# Mutating a nanobody against a bacterial response regulator

A phenylalanine on one of the target's helices was the landmark of this site, with a methionine nearby and a pair of aspartates alongside. The target was a bacterial two-component system response regulator, possibly just one domain of it, and the binder was a 114-residue nanobody. Nothing was measured in a lab, so every structure and outcome here was computed.

Target sequence: MITAKILIVEDEPAIADNLAALLTAKGHKAATCCEGAEGVERARKENFDLILLDVMLPRMSGFDVCKMLRSDPKTTKIKIIMVTGLGRMGDVEEAFRAGADDYLIKPFDSARLFKKIEKVLATP

Starting nanobody: QVQLVETGGGLVQPGGSLRLSCTASGFISNYNAATWYRQAPGKQRELVAVISIKTGTTNYTDSVRGRFTISRDNTKNMVYLQMNSLKPEDTAVYYCNVPSGGSWGQGTQVTVSS

Computed backbone of the complex, before any changes:
Amino acid sequence: MITAKILIVEDEPAIADNLAALLTAKGHKAATCCEGAEGVERARKENFDLILLDVMLPRMSGFDVCKMLRSDPKTTKIKIIMVTGLGRMGDVEEAFRAGADDYLIKPFDSARLFKKIEKVLATP
Amino acid sequence: QVQLVETGGGLVQPGGSLRLSCTASGFISNYNAATWYRQAPGKQRELVAVISIKTGTTNYTDSVRGRFTISRDNTKNMVYLQMNSLKPEDTAVYYCNVPSGGSWGQGTQVTVSS
């Protein structure tokens, strides 16, 4: 129902491409990047509704990316879902402390992904 | 800075239930998440449960998963922890907080003993 412009920040190209294909098939516009710094720069320059942000990125953690996005007036309102393979409670708390709107623990199927996106996009 | 007050603790037998409440001085809707922590005597405070205020998504530490339920009511400005199937290991002072800026309250004592 809701369609959006979504940035995927994921350092494994095959995973990023698969996610982009799933989102596009659902009617979203998807872009990908493989580094946190590029993700921050693109978010500042382009109009994204949502960022799917992997925690484990080279050179810069997804937590640090999230904090940077929240500290900049140009990007502070973009919805952020942190994607993590670490399911520990401390990592979930850190995602929220960094300013994420929600999180998604790997592995997940497409139904869980779409439901999470819909929920987050529906929030103010 | 939000102030949080915990209530609902008490003495209960193993297998029993308690519902903890957390009342906030400000609007919890201003925050992205709320948490319950606990601290047993001589131990460090540990994270028990978290809820996204915005989406209602929950997570739990492994030792309480399936037994405890965190919830919130944004209109009543409340966060809850329903604790079922209580064990002696759950004995602790329980605290609620918001990860991004709340101050710690006095907590509420939960004692599970036969």

Numbering runs sequentially along each chain, without any antibody scheme. At the start, the binder's CDR1 and CDR2 loops gathered around target Phe96, and CDR2 also reached Asp101, Asp102 and Tyr103. Each design added one binder mutation to the baseline, meaning the best design up to that point.

## Serine 52 to valine

The call for serine 52 to valine was that predicted binding went sharply down. The binder's Ser52, in CDR2, had rested against target Phe96, but the valine design had no reliable docked structure. Extra hydrophobicity evidently wasn't enough, perhaps because valine branches right beside the backbone, where room may have been short.

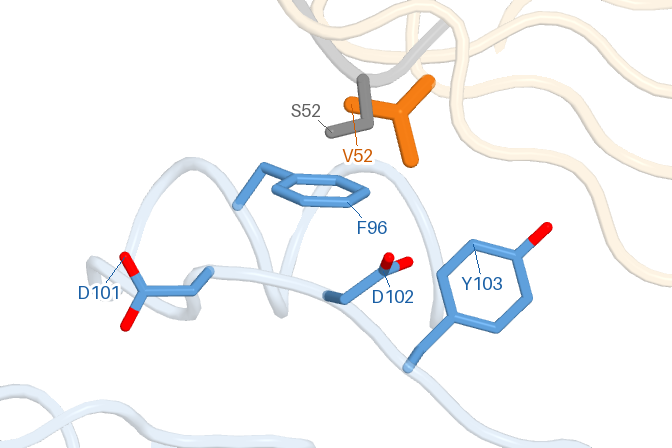
Serine 52 to valine near Phe96 and Tyr103, with the old side chain gray, the new one orange and target residues blue. Each close-up shows one of several predicted models, with close polar atoms joined by dashes; the text follows the consensus of the predictions, so the two can differ.

## Serine 52 to lysine

The verdict on serine 52 to lysine was much worse predicted binding. The serine's contact with target Phe96 gave way to an uncertain complex. Although the target's aspartates were nearby, a charged amine was probably a poor neighbor for the aromatic ring.

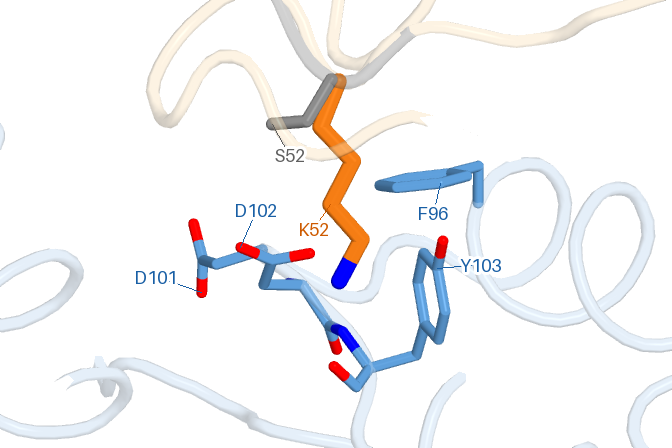
Serine 52 to lysine, overlaid on the baseline pose, with target Phe96, Asp101 and Asp102.

## Threonine 55 to arginine

Threonine 55 to arginine was worth a look because it badly impaired predicted binding. In CDR2, Thr55 had packed against and hydrogen-bonded to target Asp102, while its backbone bonded to Lys119. The arginine design couldn't be placed with confidence. Arginine can pair with aspartate, but it was likely too long here and brought positive charge toward the target's lysines.

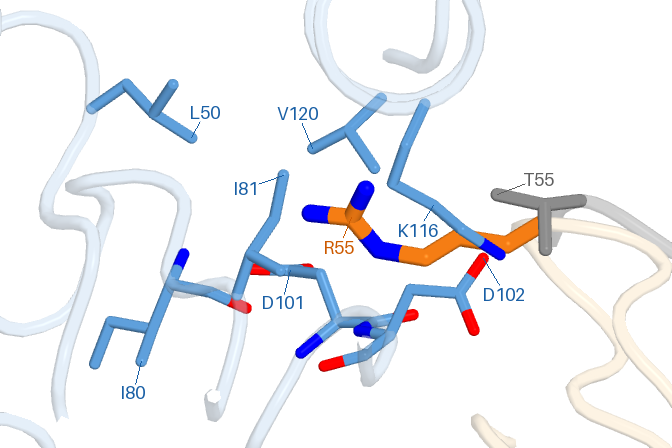
Threonine 55 to arginine, overlaid on the baseline pose, with target Asp102 and Lys116.

## Threonine 55 to aspartate

For threonine 55 to aspartate, the call was a steep drop in predicted binding. No dependable interface replaced the threonine's bonds to target Asp102 and Lys119. A carboxylate would repel Asp102, and with both charges faring badly, a small, neutral hydrogen-bond donor looked like the better fit.

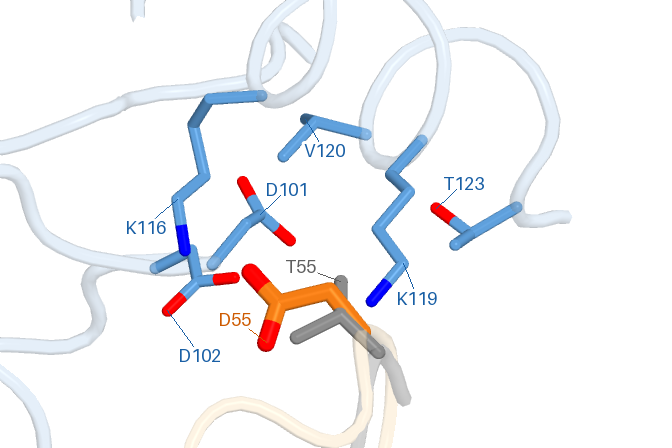
Threonine 55 to aspartate, overlaid on the baseline pose, with target Asp102, Lys116 and Lys119.

## Valine 50 to lysine

With valine 50 to lysine, the modelled binding worsened greatly. This CDR2 valine had sat against target Met89 and Phe96, and the lysine design found no convincing placement. Burying a charge between those nonpolar side chains would probably have been costly.

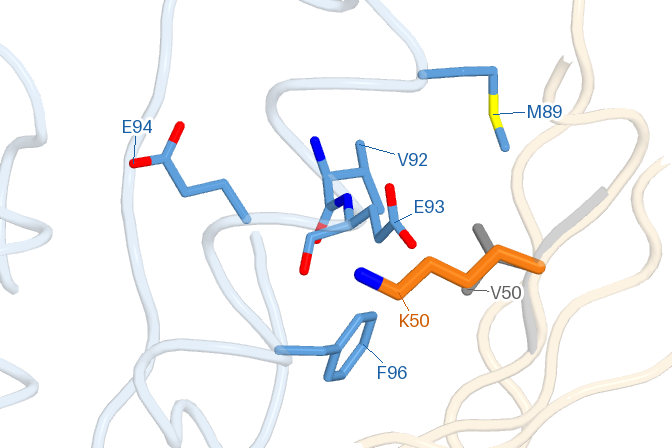
Valine 50 to lysine, overlaid on the baseline pose, with target Met89, Glu93 and Phe96.

## Proline 99 to glutamine

Proline 99 to glutamine deserved a look because it left predicted binding about where it was. The backbone of Pro99, in CDR3, had hydrogen-bonded to target Arg97, whereas glutamine only grazed that residue. Neither that bond nor the proline ring seemed essential. With no gain, the baseline kept proline.

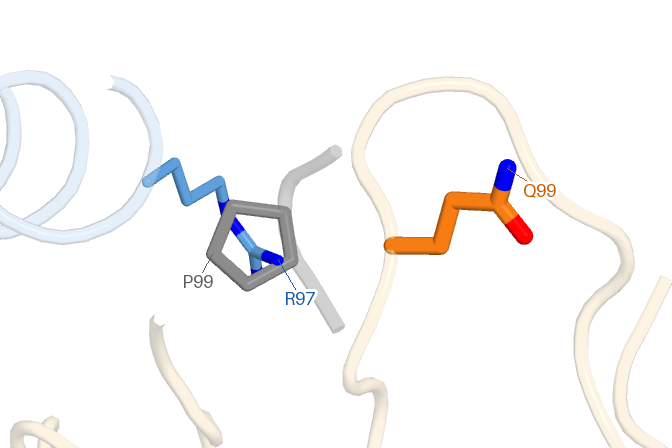
Proline 99 to glutamine beside target Arg97, with the old binder overlaid on the new pose.

## Proline 99 to glycine

The call on proline 99 to glycine was that predicted binding went down. Where proline had made its backbone bond to target Arg97, glycine left the docking uncertain. Since glutamine had been tolerated, glycine's extra flexibility may have been the difficulty in this particular baseline.

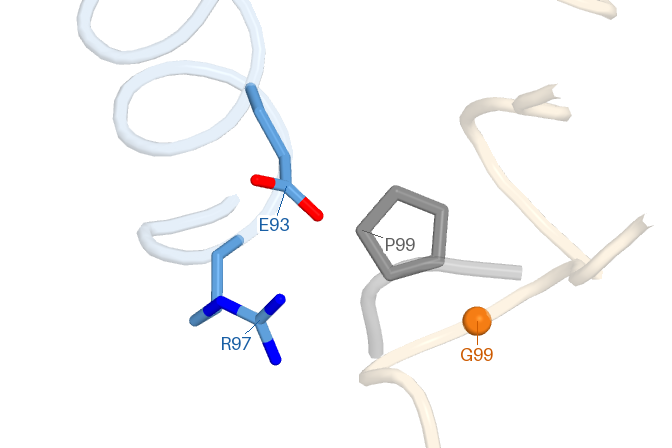
Proline 99 to glycine, overlaid on the baseline pose, with target Glu93 and Arg97.

## Threonine 58 to lysine

The verdict for threonine 58 to lysine was far weaker predicted binding. Thr58, in CDR2, had hydrogen-bonded to target Tyr103 through its backbone, and the lysine design gave no trustworthy complex. Lysine has the same backbone groups, so that contact didn't explain the loss.

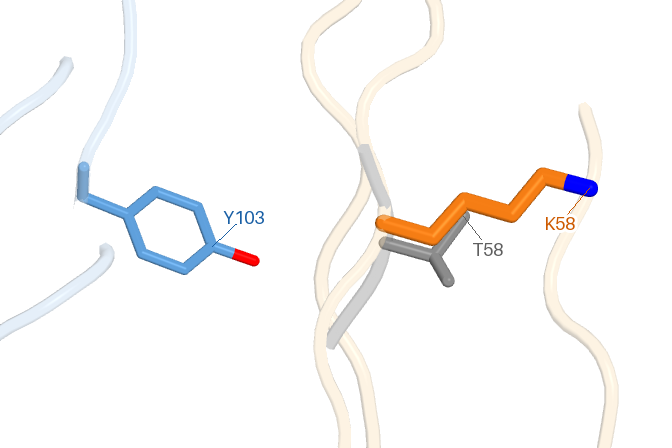
Threonine 58 to lysine beside target Tyr103.

## Asparagine 59 to leucine

Asparagine 59 to leucine was notable for cutting predicted binding heavily. The CDR2 asparagine had packed against target Met89, but the leucine design lacked a credible binding mode. Leucine would normally suit a methionine neighbor, so the amide's polarity or flat shape may have mattered.

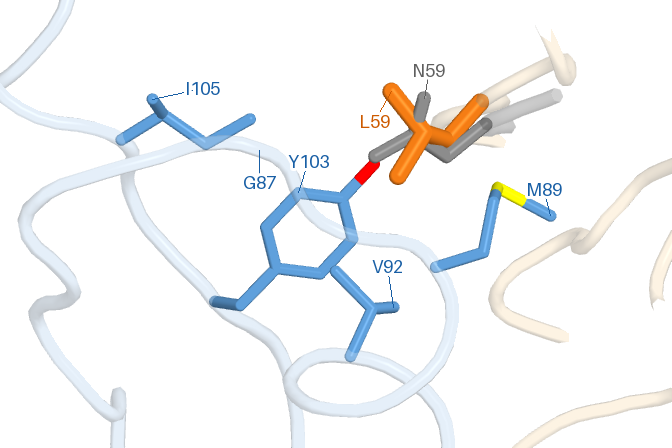
Asparagine 59 to leucine near target Gly87, Met89 and Tyr103.

## Alanine 33 to aspartate

For alanine 33 to aspartate, predicted binding came out far lower. The methyl group of Ala33, in CDR1, had touched target Phe96, and aspartate left no well-defined complex. A carboxylate pressed against that ring would probably lose water with little in return. The starting nanobody remained the baseline.

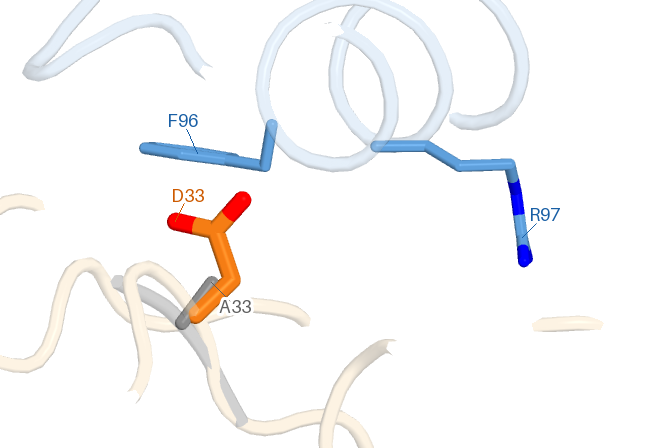
Alanine 33 to aspartate, overlaid on the baseline pose, with target Phe96 and Arg97.

## Serine 52 to phenylalanine

The verdict on serine 52 to phenylalanine was improved predicted binding. Where serine had touched target Phe96, the new ring lay against Val92, Asp102 and Tyr103. Elsewhere, binder Asn32 gained a hydrogen bond to the backbone of target Gly99 and contacts with Ala100 and Asp101, while binder Val50 lost touch with Met89.

A flat, nonpolar ring apparently filled space that serine had left empty, in a way valine and lysine couldn't. This design became the baseline.

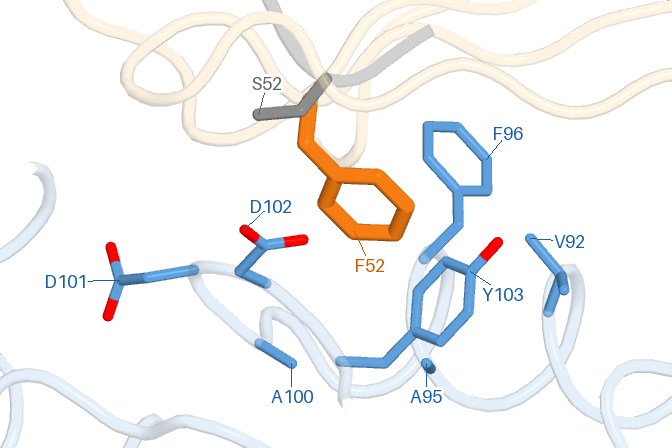
Serine 52 to phenylalanine among target Val92, Phe96, Asp102 and Tyr103.

## Serine 100 to arginine

Serine 100 to arginine merited a look because it strengthened predicted binding. The CDR3 serine had made no consistent contact, whereas arginine reached target Arg70 and packed against it. Arginines can stack, but their like charges also repel, so this contact didn't fully explain the gain. Arg100 joined Phe52 in the baseline.

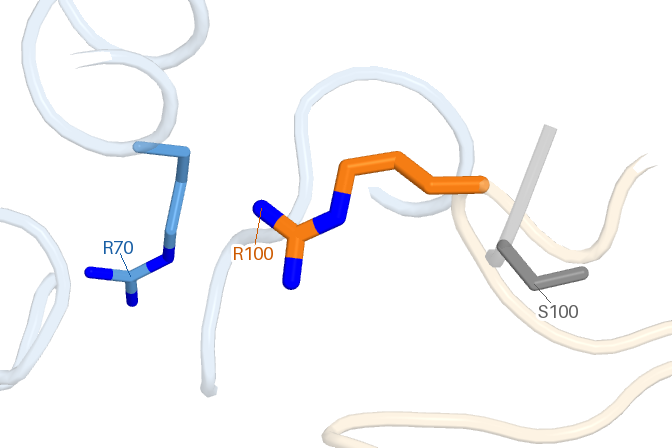
Serine 100 to arginine beside target Arg70.

## Asparagine 32 to tyrosine

The call for asparagine 32 to tyrosine was a large fall in predicted binding. In CDR1, Asn32 had bonded to the backbone of target Gly99 and nestled against Ala100 and Asp101. The tyrosine design had no settled position on the target. A bulky ring probably couldn't reproduce the short amide's close approach to that loop.

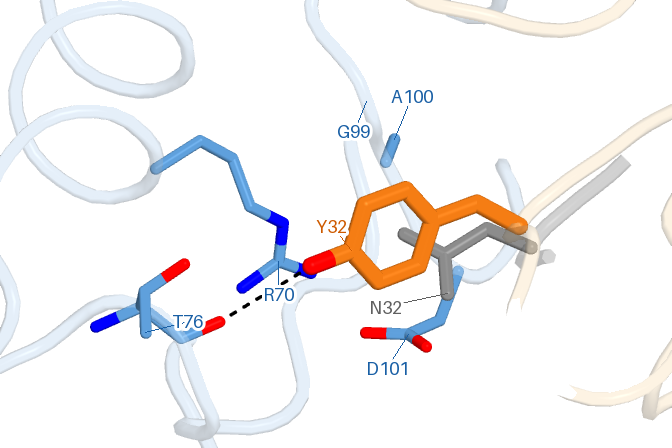
Asparagine 32 to tyrosine near target Gly99, Ala100 and Asp101.

## Phenylalanine 52 to leucine

With phenylalanine 52 to leucine, the computed binding worsened severely. The ring had contacted target Val92, Asp102 and Tyr103, and leucine yielded no reliable arrangement. Together with the valine result, this suggested that a branched aliphatic side chain was the wrong shape for the space.

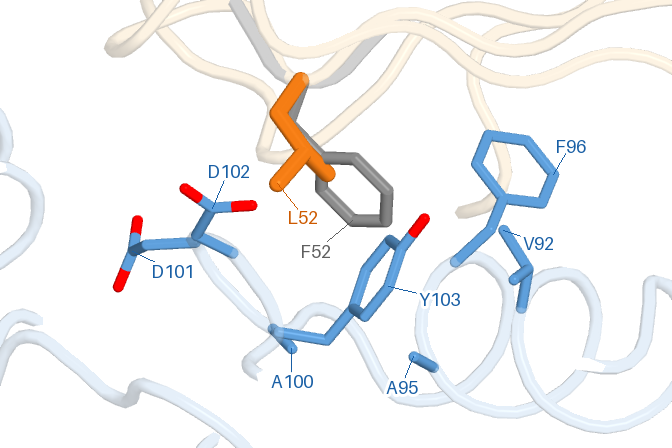
Phenylalanine 52 to leucine, overlaid on the baseline pose, with target Val92, Phe96 and Tyr103.

## Proline 99 to glycine, alongside Phe52 and Arg100

Proline 99 to glycine was worth another look because here it greatly improved predicted binding. In this baseline, proline had packed against target Phe96, which glycine scarcely touched. Binder Asn32 traded its bond to target Gly99 and its contact with Asp101 for hydrogen bonds to the backbone of Phe96 and Ala100. In the binder's framework, Leu47 gained contact with Phe96, while Tyr37 stopped packing against Glu93.

Removing the proline ring may have let the binder settle differently around Phe96. The same mutation had hurt earlier, so its benefit apparently depended on Phe52, Arg100 or both. Gly99 was carried into the baseline.

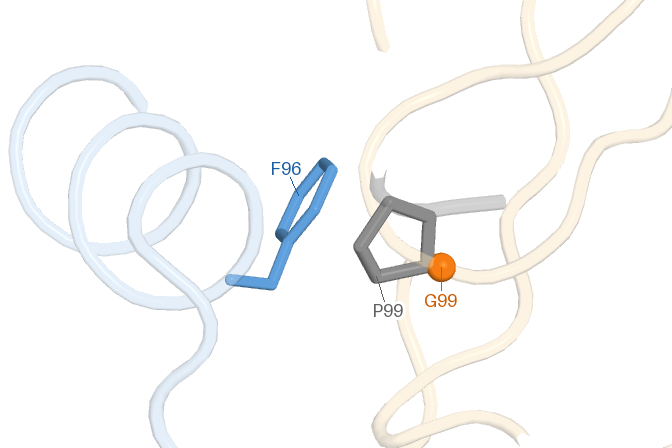
Proline 99 to glycine beside target Phe96.

## Phenylalanine 52 to tyrosine

For phenylalanine 52 to tyrosine, the call was that predicted binding fell a long way. By now Phe52 was surrounded by target Val92, Phe96, Asp101, Asp102 and Tyr103, and the tyrosine design couldn't be docked convincingly. The only addition was a hydroxyl, which probably lacked either room or a well-placed partner.

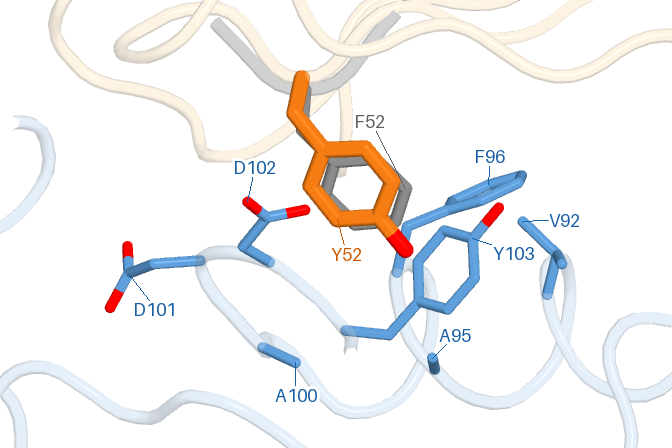
Phenylalanine 52 to tyrosine, overlaid on the baseline pose, with target Val92, Phe96, Asp102 and Tyr103.

## Threonine 35 to serine

The verdict on threonine 35 to serine was worse predicted binding. Both side chains touched target Phe96 from CDR1, but the surroundings shifted. Binder Asn32 lost its bonds to the backbone of Phe96 and Ala100, and binder Leu47 lost contact with Phe96. New packing of Asn32 against target Asp101, and of binder Tyr37 against Glu93 and Phe96, didn't compensate. Threonine's methyl group may have helped hold the earlier arrangement, and the baseline kept it.

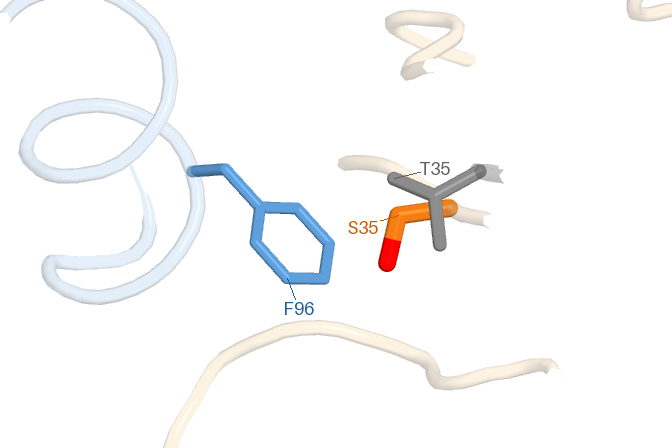
Threonine 35 to serine beside target Phe96.

## The best design

The best design carried serine 52 to phenylalanine, proline 99 to glycine and serine 100 to arginine. Its modelled interface was confident, and its predicted binding was far better than the starting nanobody's. In this structure, binder Arg100 packed against and hydrogen-bonded to target Arg97 rather than contacting Arg70.

Final nanobody: QVQLVETGGGLVQPGGSLRLSCTASGFISNYNAATWYRQAPGKQRELVAVIFIKTGTTNYTDSVRGRFTISRDNTKNMVYLQMNSLKPEDTAVYYCNVGRGGSWGQGTQVTVSS

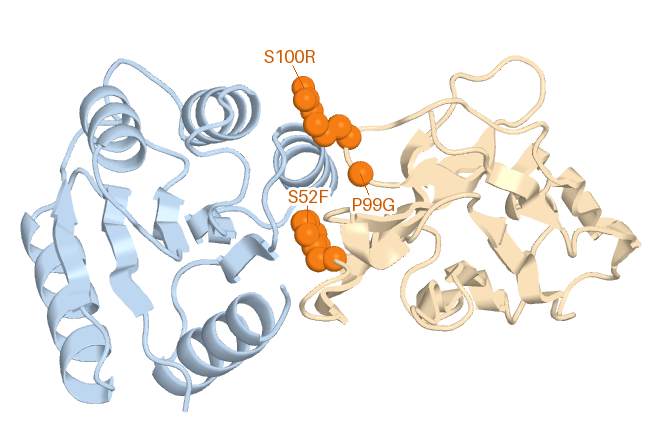
The whole final complex, with the target pale blue, the binder pale orange and the side chains that differ from the start as orange spheres.

## What this target wanted from a binder

The predictions favored a close, uncharged fit around target Phe96, supplied by binder Ala33, Thr35, Leu47, Val50 and Phe52. Position 52 was especially selective: serine was workable and phenylalanine better, while valine, leucine, lysine and tyrosine all did badly.

Around that core, the predictions favored short polar side chains. Binder Asn32 bonded to the target's backbone, Thr55 to Asp102, and Asn59 to Tyr103 and the backbone of Gly87. Binder Tyr37, Lys54 and Thr57 also bonded to the target's charged residues, though they were never mutated. In CDR3, arginine was preferred at 100, and glycine helped at 99 only once Phe52 and Arg100 were present.

The changes to avoid, going by these predictions, were a charge at binder positions 33, 50 or 55, lysine at 58, a bulky ring at 32, leucine at 59, and trimming Thr35 to serine.